User: Which surface of the toxin CcdB from Rhodobacterales does this antibody Fv cover?

Target: MVRQFDVYQLRSRAYVLVLRNDLLEEFPLIPVASLEPLDTPYAAIRGLQPEIELGDLRLRLAPHVLATALPSELDTHIGNVPEHRDAIVRAFDVLLAGV

Starting heavy chain (HC) and light chain (LC) variable domains: VH: EVQLQQSGAELVKPGASVKLSCTASGFEIILFRLHWVKQRPEQGLEWIGRIAAADGKTKYDPKFQGKATITADTSSNTAYLQLSSLTSEDTAVYYCARLWPGSYWGQGTTLTVSS VL: DIVLTQSQKFMSTSVGDRVSVTCKASQNIGNNLAWYQQKPGQSPKALIYSASTRYSGVPDRFTGSGSGTDFTLTISNVQSEDLAEYFCQQDYSSLITFGGGTKLEIK

Model: It covers the target's strands and connecting loop from Glu53 to Leu59, along with nearby Arg13, Tyr15, Pro37 to Asp39, and Ile78. All the contacts come from HC, none from LC. Numbering is sequential along each chain, not an antibody scheme. Every structure and outcome here is a computed prediction, untested by experiment.

User: Is HC p.Pro101Val predicted to give a better binder than the start?

Model: No, it is predicted to be far worse. HC Pro101, in CDR-H3, rests against target Leu54, Gly55, Leu57 and Ile78, whereas the valine variant cannot be placed reliably. Valine is also nonpolar, so proline's shape or rigidity probably matters. The start remains the running best.

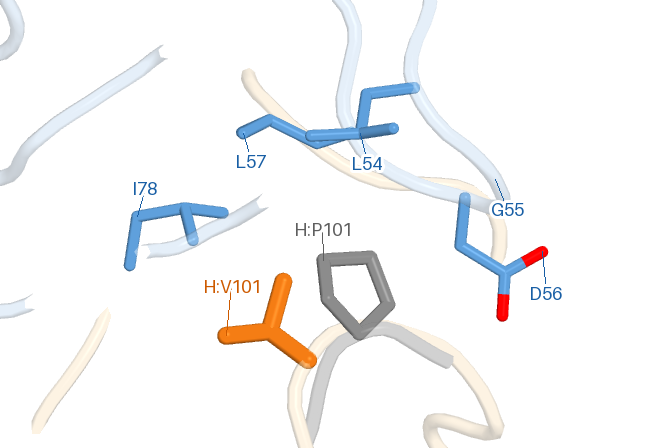
HC p.Pro101Val overlaid on the earlier pose near target Leu54, Leu57 and Ile78, with the old side chain gray, the new one orange and target residues blue. These views use one predicted model apiece and draw its polar contacts as dashes; the text counts only contacts that most of the models share.

User: Should I prioritize HC p.Ile30His with p.Leu31Gln?

Model: There is no particular reason to, as predicted binding is about the same. In CDR-H1, HC Ile30 touches target Asp39; histidine adds a hydrogen bond to it and reaches Pro37. Glutamine keeps HC Leu31's backbone hydrogen bond with target Arg58 and its contacts with Pro37 and Leu59, but loses Tyr15. Gain and loss may cancel, and neither mutation is kept.

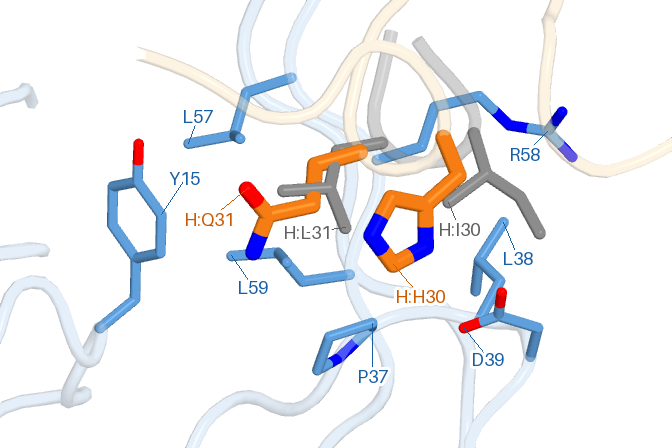
HC p.Ile30His and p.Leu31Gln beside target Tyr15, Pro37, Asp39 and Leu59.

User: Does binding survive HC p.Ile30Thr with p.Phe32His intact?

Model: No, it weakens sharply in the prediction. HC Ile30 meets target Asp39, and HC Phe32 lies against target Asp56 and Leu57. With both more polar, no dependable binding arrangement emerges, and the pair doesn't reveal which mutation is responsible.

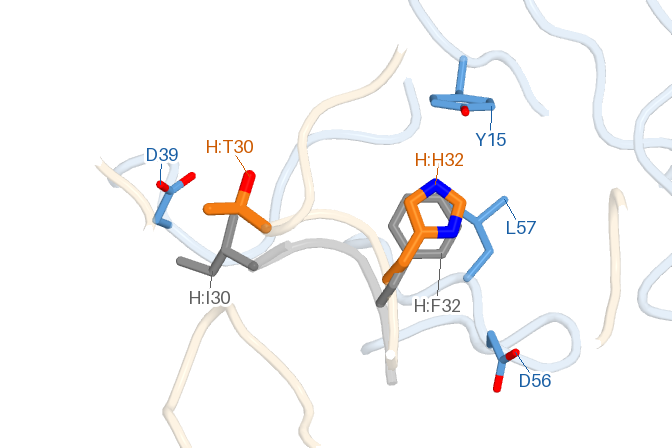
HC p.Ile30Thr and p.Phe32His near target Asp39, Asp56 and Leu57.

User: Is HC p.Phe32Leu alone predicted to be better?

Model: No, far worse, with the Fv's position left uncertain. Leucine preserves nonpolar character, so the fit against target Asp56 and Leu57 seems to need phenylalanine's broad, flat ring.

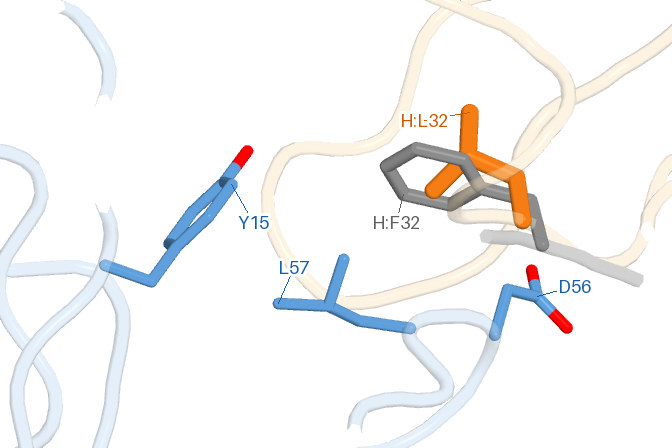
HC p.Phe32Leu near target Tyr15, Asp56 and Leu57.

User: Would you prioritize HC p.Phe32Gln with p.Leu99Tyr?

Model: No, predicted binding falls steeply. Glutamine removes the ring beside target Leu57, while tyrosine enlarges HC position 99, whose backbone hydrogen bonds to target Asp56. The variant has no trustworthy placement. Losing the ring could suffice, but these effects aren't separated.

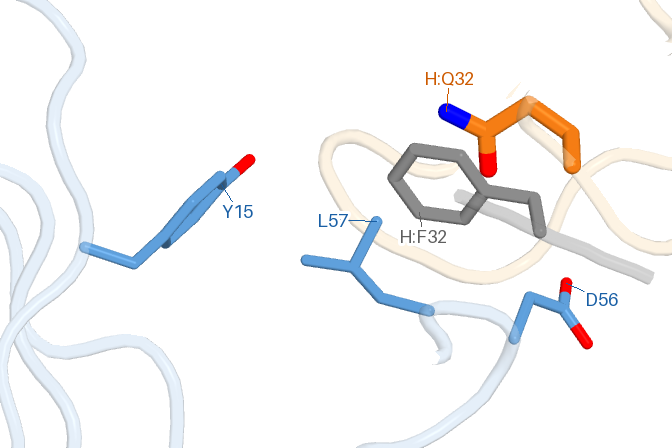
HC p.Phe32Gln near target Tyr15, Asp56 and Leu57.

User: Does binding hold up with HC p.Phe32His and p.Ala54Tyr?

Model: No, it is predicted to be much weaker. HC Ala54, in CDR-H2, touches target Leu38, and tyrosine would need far more room. The complex is too uncertain to read new contacts from. Every variant lacking HC Phe32 so far fares badly, so tyrosine isn't necessarily to blame.

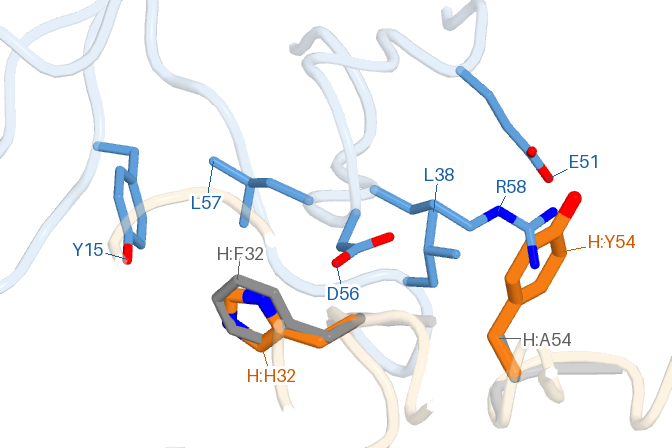
HC p.Phe32His and p.Ala54Tyr overlaid on the earlier pose near target Leu38, Asp56 and Leu57.

User: Is HC p.Leu31Thr predicted to be the better binder?

Model: Yes, it is predicted better and becomes the running best. Threonine keeps the backbone hydrogen bond with target Arg58 and the contact with Leu59, giving up Tyr15 and Pro37. Those losses don't explain a gain. Possibly threonine, which favors extended backbones, steadies the pairing with the target strand.

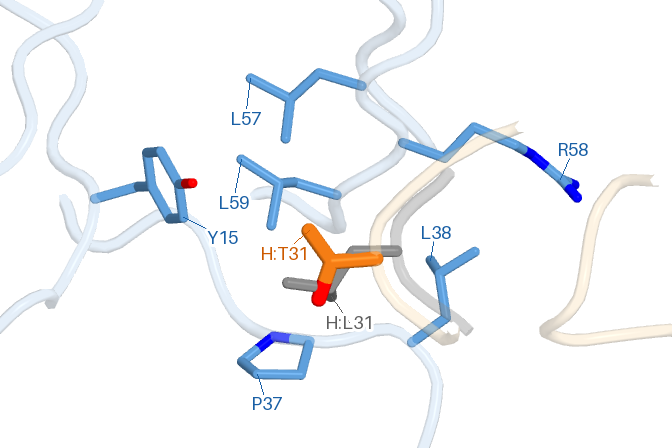
HC p.Leu31Thr beside target Tyr15, Pro37, Arg58 and Leu59.

User: Building on that, should I prioritize HC p.Asp55Ser with p.Pro101Ala?

Model: No, expected binding drops heavily. Serine lacks the charge for HC Asp55's salt bridge with target Arg58, and alanine removes the proline ring beside target Leu54 and Ile78. Either could explain why the prediction finds no convincing placement.

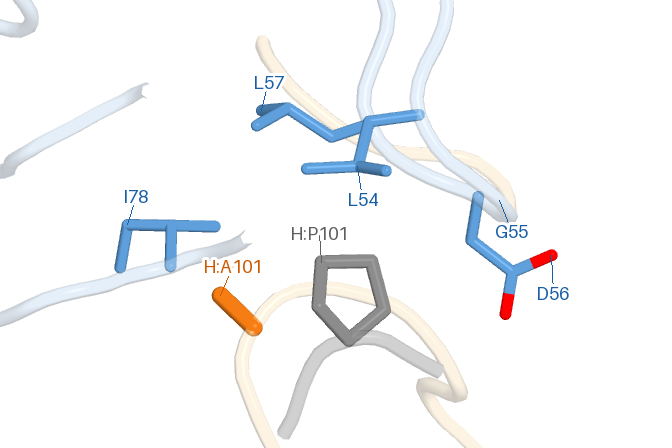
HC p.Pro101Ala overlaid on the earlier pose near target Leu54, Leu57 and Ile78.

User: Does binding survive HC p.Leu99Phe?

Model: Yes, it is predicted to stay about level. The backbone hydrogen bond to target Asp56 persists, though HC His35 no longer nestles against that residue. The position binds through its main chain, which may be why a larger nonpolar group is tolerated. The running best keeps leucine.

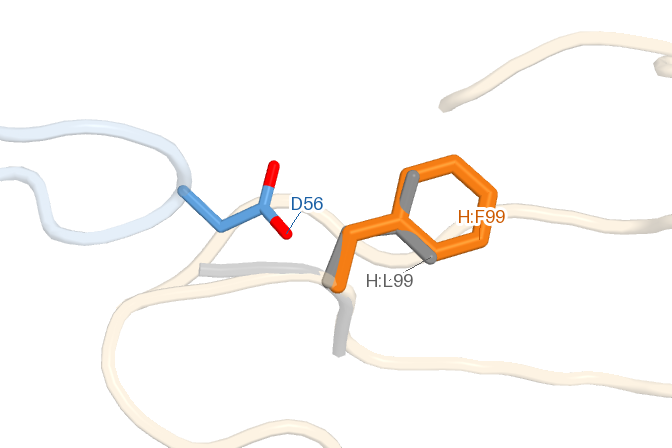
HC p.Leu99Phe beside target Asp56.

User: Is HC p.Phe27Tyr with p.Trp100Ser predicted to be better?

Model: Yes, and both mutations enter the running best. Neither residue at HC position 27 contacts the target consistently. HC Ser100 gives up tryptophan's contacts with target Leu54 and Gly55 but retains the backbone hydrogen bonds to Asp56. Meanwhile, HC Phe32 gains target Tyr15, and HC Pro101 loses target Gly55. The tryptophan's bulk appears dispensable, though neither mutation can be credited alone.

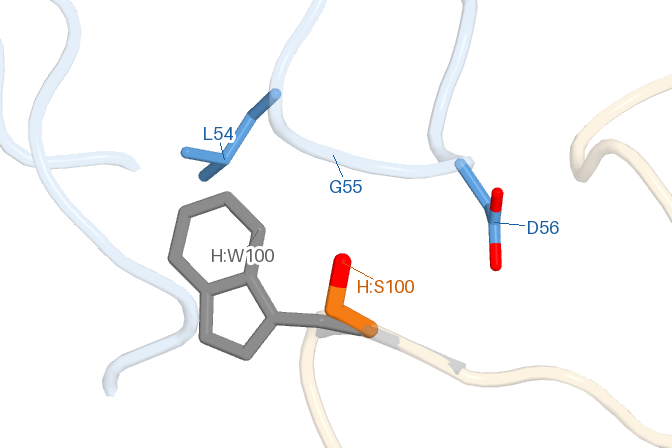
HC p.Trp100Ser beside target Leu54, Gly55 and Asp56.

User: Should HC p.Arg33Asp be a priority?

Model: No, predicted binding falls a long way. HC Arg33, in CDR-H1, forms a salt bridge with target Glu53, hydrogen bonds to the Gly55 backbone and lies along Arg58. Aspartate loses these and, though still paired with the target Asp56 backbone, puts negative charge beside that acidic residue. HC Asp55 also loses its salt bridge, and HC Phe32 loses target Tyr15. Reversing the charge probably unsettles the whole patch.

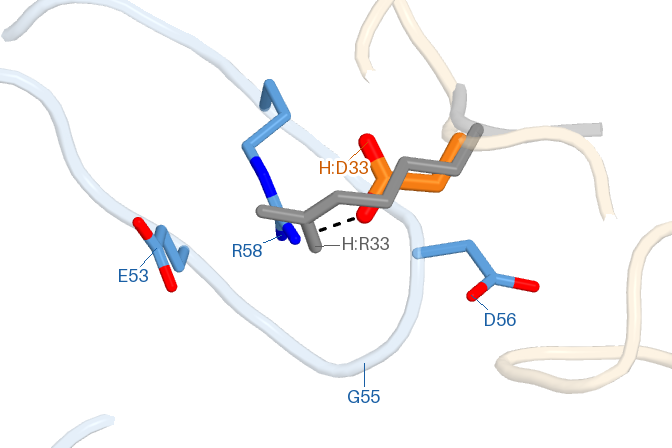
HC p.Arg33Asp among target Glu53, Gly55, Asp56 and Arg58.

User: Does binding come through HC p.Arg33Lys intact?

Model: Yes, essentially intact in the prediction. Lysine keeps the salt bridge with target Glu53, the backbone bond with Asp56 and the contact with Arg58, without arginine's close approach of like charges there. The bond to target Gly55 goes, as does HC Phe32's contact with target Tyr15. Positive charge seems to be the main requirement. The running best retains arginine.

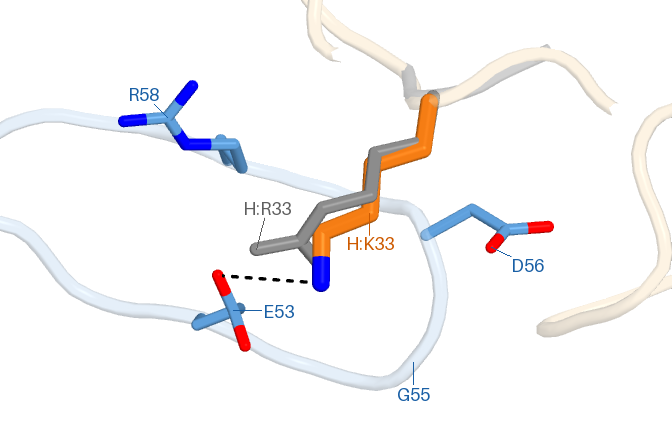
HC p.Arg33Lys among target Glu53, Gly55, Asp56 and Arg58.

User: Is HC p.Arg33Lys with p.Leu99Lys predicted to be better?

Model: No, it is predicted far worse. HC Lys33 makes the same contacts as it does alone, and HC Lys99 keeps the backbone bond to target Asp56, so contacts don't explain the drop. Since HC p.Arg33Lys alone is tolerated, suspicion falls on HC Lys99 or the combination.

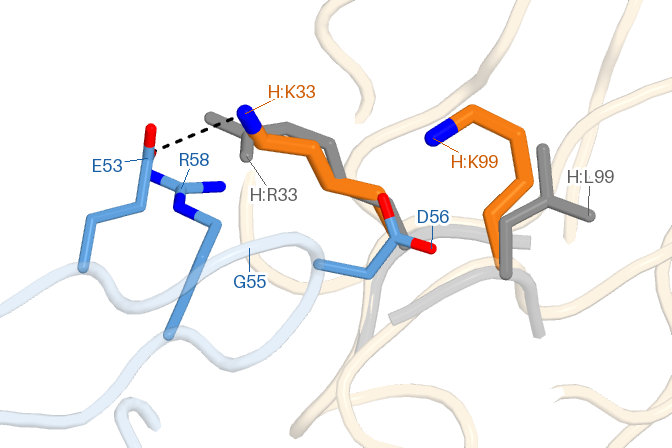
HC p.Arg33Lys and p.Leu99Lys near target Glu53, Asp56 and Arg58.

User: Should I prioritize HC p.Gly26Ala with p.Ser100Pro?

Model: No, modelled binding declines greatly. HC position 26 goes from grazing target Arg13 to a backbone hydrogen bond with it. However, HC Pro100 loses serine's backbone bonds to target Asp56, and HC Pro101 leaves target Ile78. Proline has no backbone NH to donate, making it the likelier cause, though it isn't tried alone.

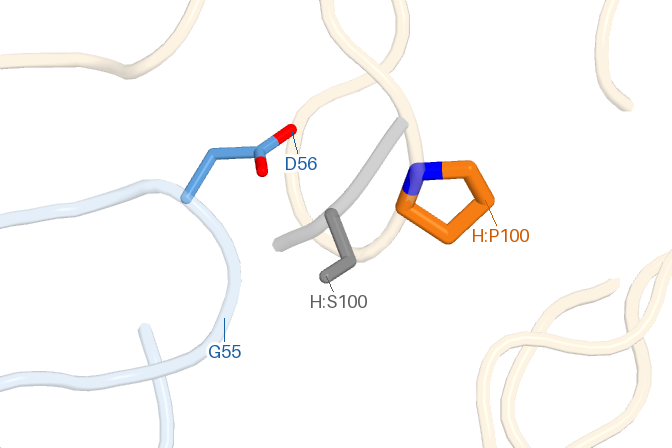
HC p.Ser100Pro beside target Gly55 and Asp56.

User: Does binding survive HC p.Ile30Tyr with p.Asp55Asn intact?

Model: No, it is predicted to weaken. Like histidine earlier, HC Tyr30 adds contact with target Pro37 and a hydrogen bond to Asp39. But neutral HC Asn55 only brushes target Arg58, and HC Phe32 loses target Tyr15. The missing salt bridge plausibly outweighs the gains, though the mutations aren't separated.

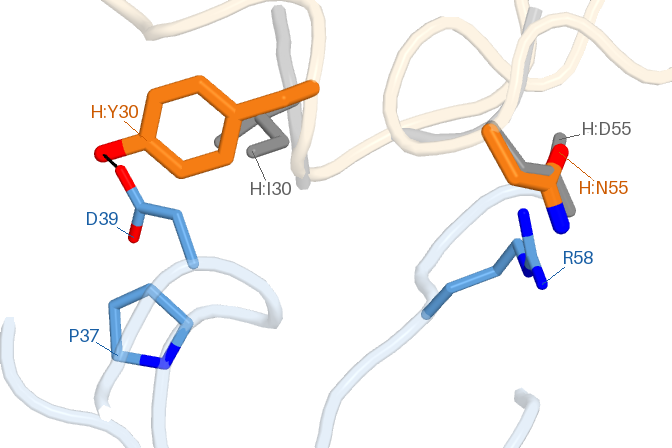
HC p.Ile30Tyr and p.Asp55Asn near target Pro37, Asp39 and Arg58.

User: Is HC p.Leu99Lys by itself predicted to be better?

Model: No, predicted worse, though less severely than alongside HC p.Arg33Lys. The backbone bond to target Asp56 remains, and lysine gains no salt bridge. With leucine and phenylalanine both accepted, this site may prefer a nonpolar side chain to a charge.

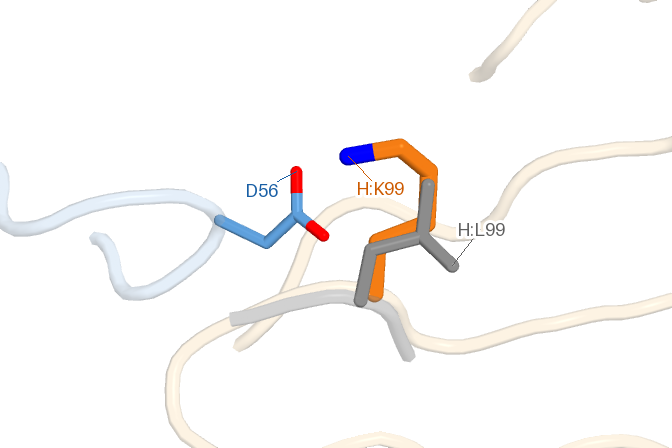
HC p.Leu99Lys beside target Asp56.

User: Should I prioritize HC p.Pro101Ser?

Model: No, predicted binding falls sharply. Serine hardly reaches target Leu54 and Ile78, which proline rests against, and neighboring HC Ser100 loses its bond to the target Asp56 backbone. As the valine result also suggests, proline probably both fills this nonpolar patch and holds the loop in shape.

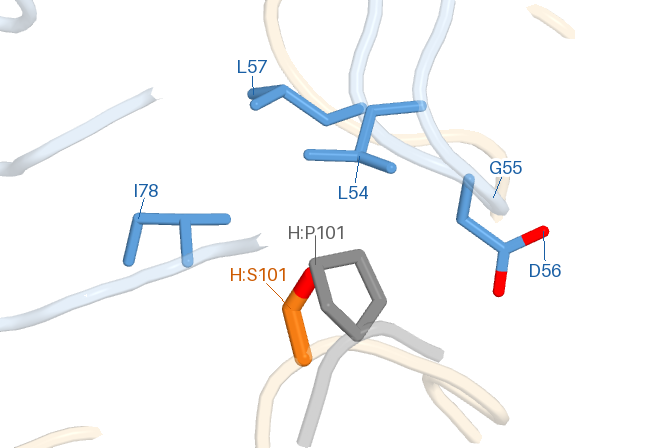
HC p.Pro101Ser near target Leu54, Asp56 and Ile78.

User: Which design is best overall?

Model: The one carrying HC p.Phe27Tyr, p.Leu31Thr and p.Trp100Ser, with LC unchanged. It is predicted to bind far better than the start, with moderate confidence in its interface.

Its sequences are: VH: EVQLQQSGAELVKPGASVKLSCTASGYEIITFRLHWVKQRPEQGLEWIGRIAAADGKTKYDPKFQGKATITADTSSNTAYLQLSSLTSEDTAVYYCARLSPGSYWGQGTTLTVSS VL: DIVLTQSQKFMSTSVGDRVSVTCKASQNIGNNLAWYQQKPGQSPKALIYSASTRYSGVPDRFTGSGSGTDFTLTISNVQSEDLAEYFCQQDYSSLITFGGGTKLEIK

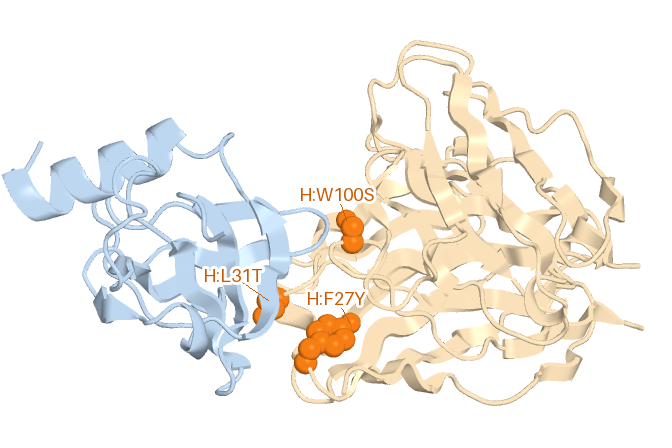
The whole final complex, with the target pale blue, the binder pale orange and side chains that differ from the start as orange spheres.

User: What does this target want from a binder?

Model: The predictions favor surrounding target Asp56 with hydrogen bonds from HC His35 and the backbone at HC positions 33, 99 and 100, while HC Thr31 pairs with the target Arg58 backbone. They favor arginine or lysine at HC position 33 for target Glu53 and, less certainly, aspartate at HC position 55 for target Arg58. The nonpolar surfaces suit HC Phe32 against target Tyr15 and Leu57, and HC Pro101 against target Leu54 and Ile78. Leucine or phenylalanine serves at HC position 99, and serine is enough at 100.

They argue against replacing HC Phe32 or Pro101, and against aspartate at HC position 33, lysine at 99 and probably proline at 100. Extra contacts around target Pro37 and Asp39 bring no predicted net gain in the combinations tried.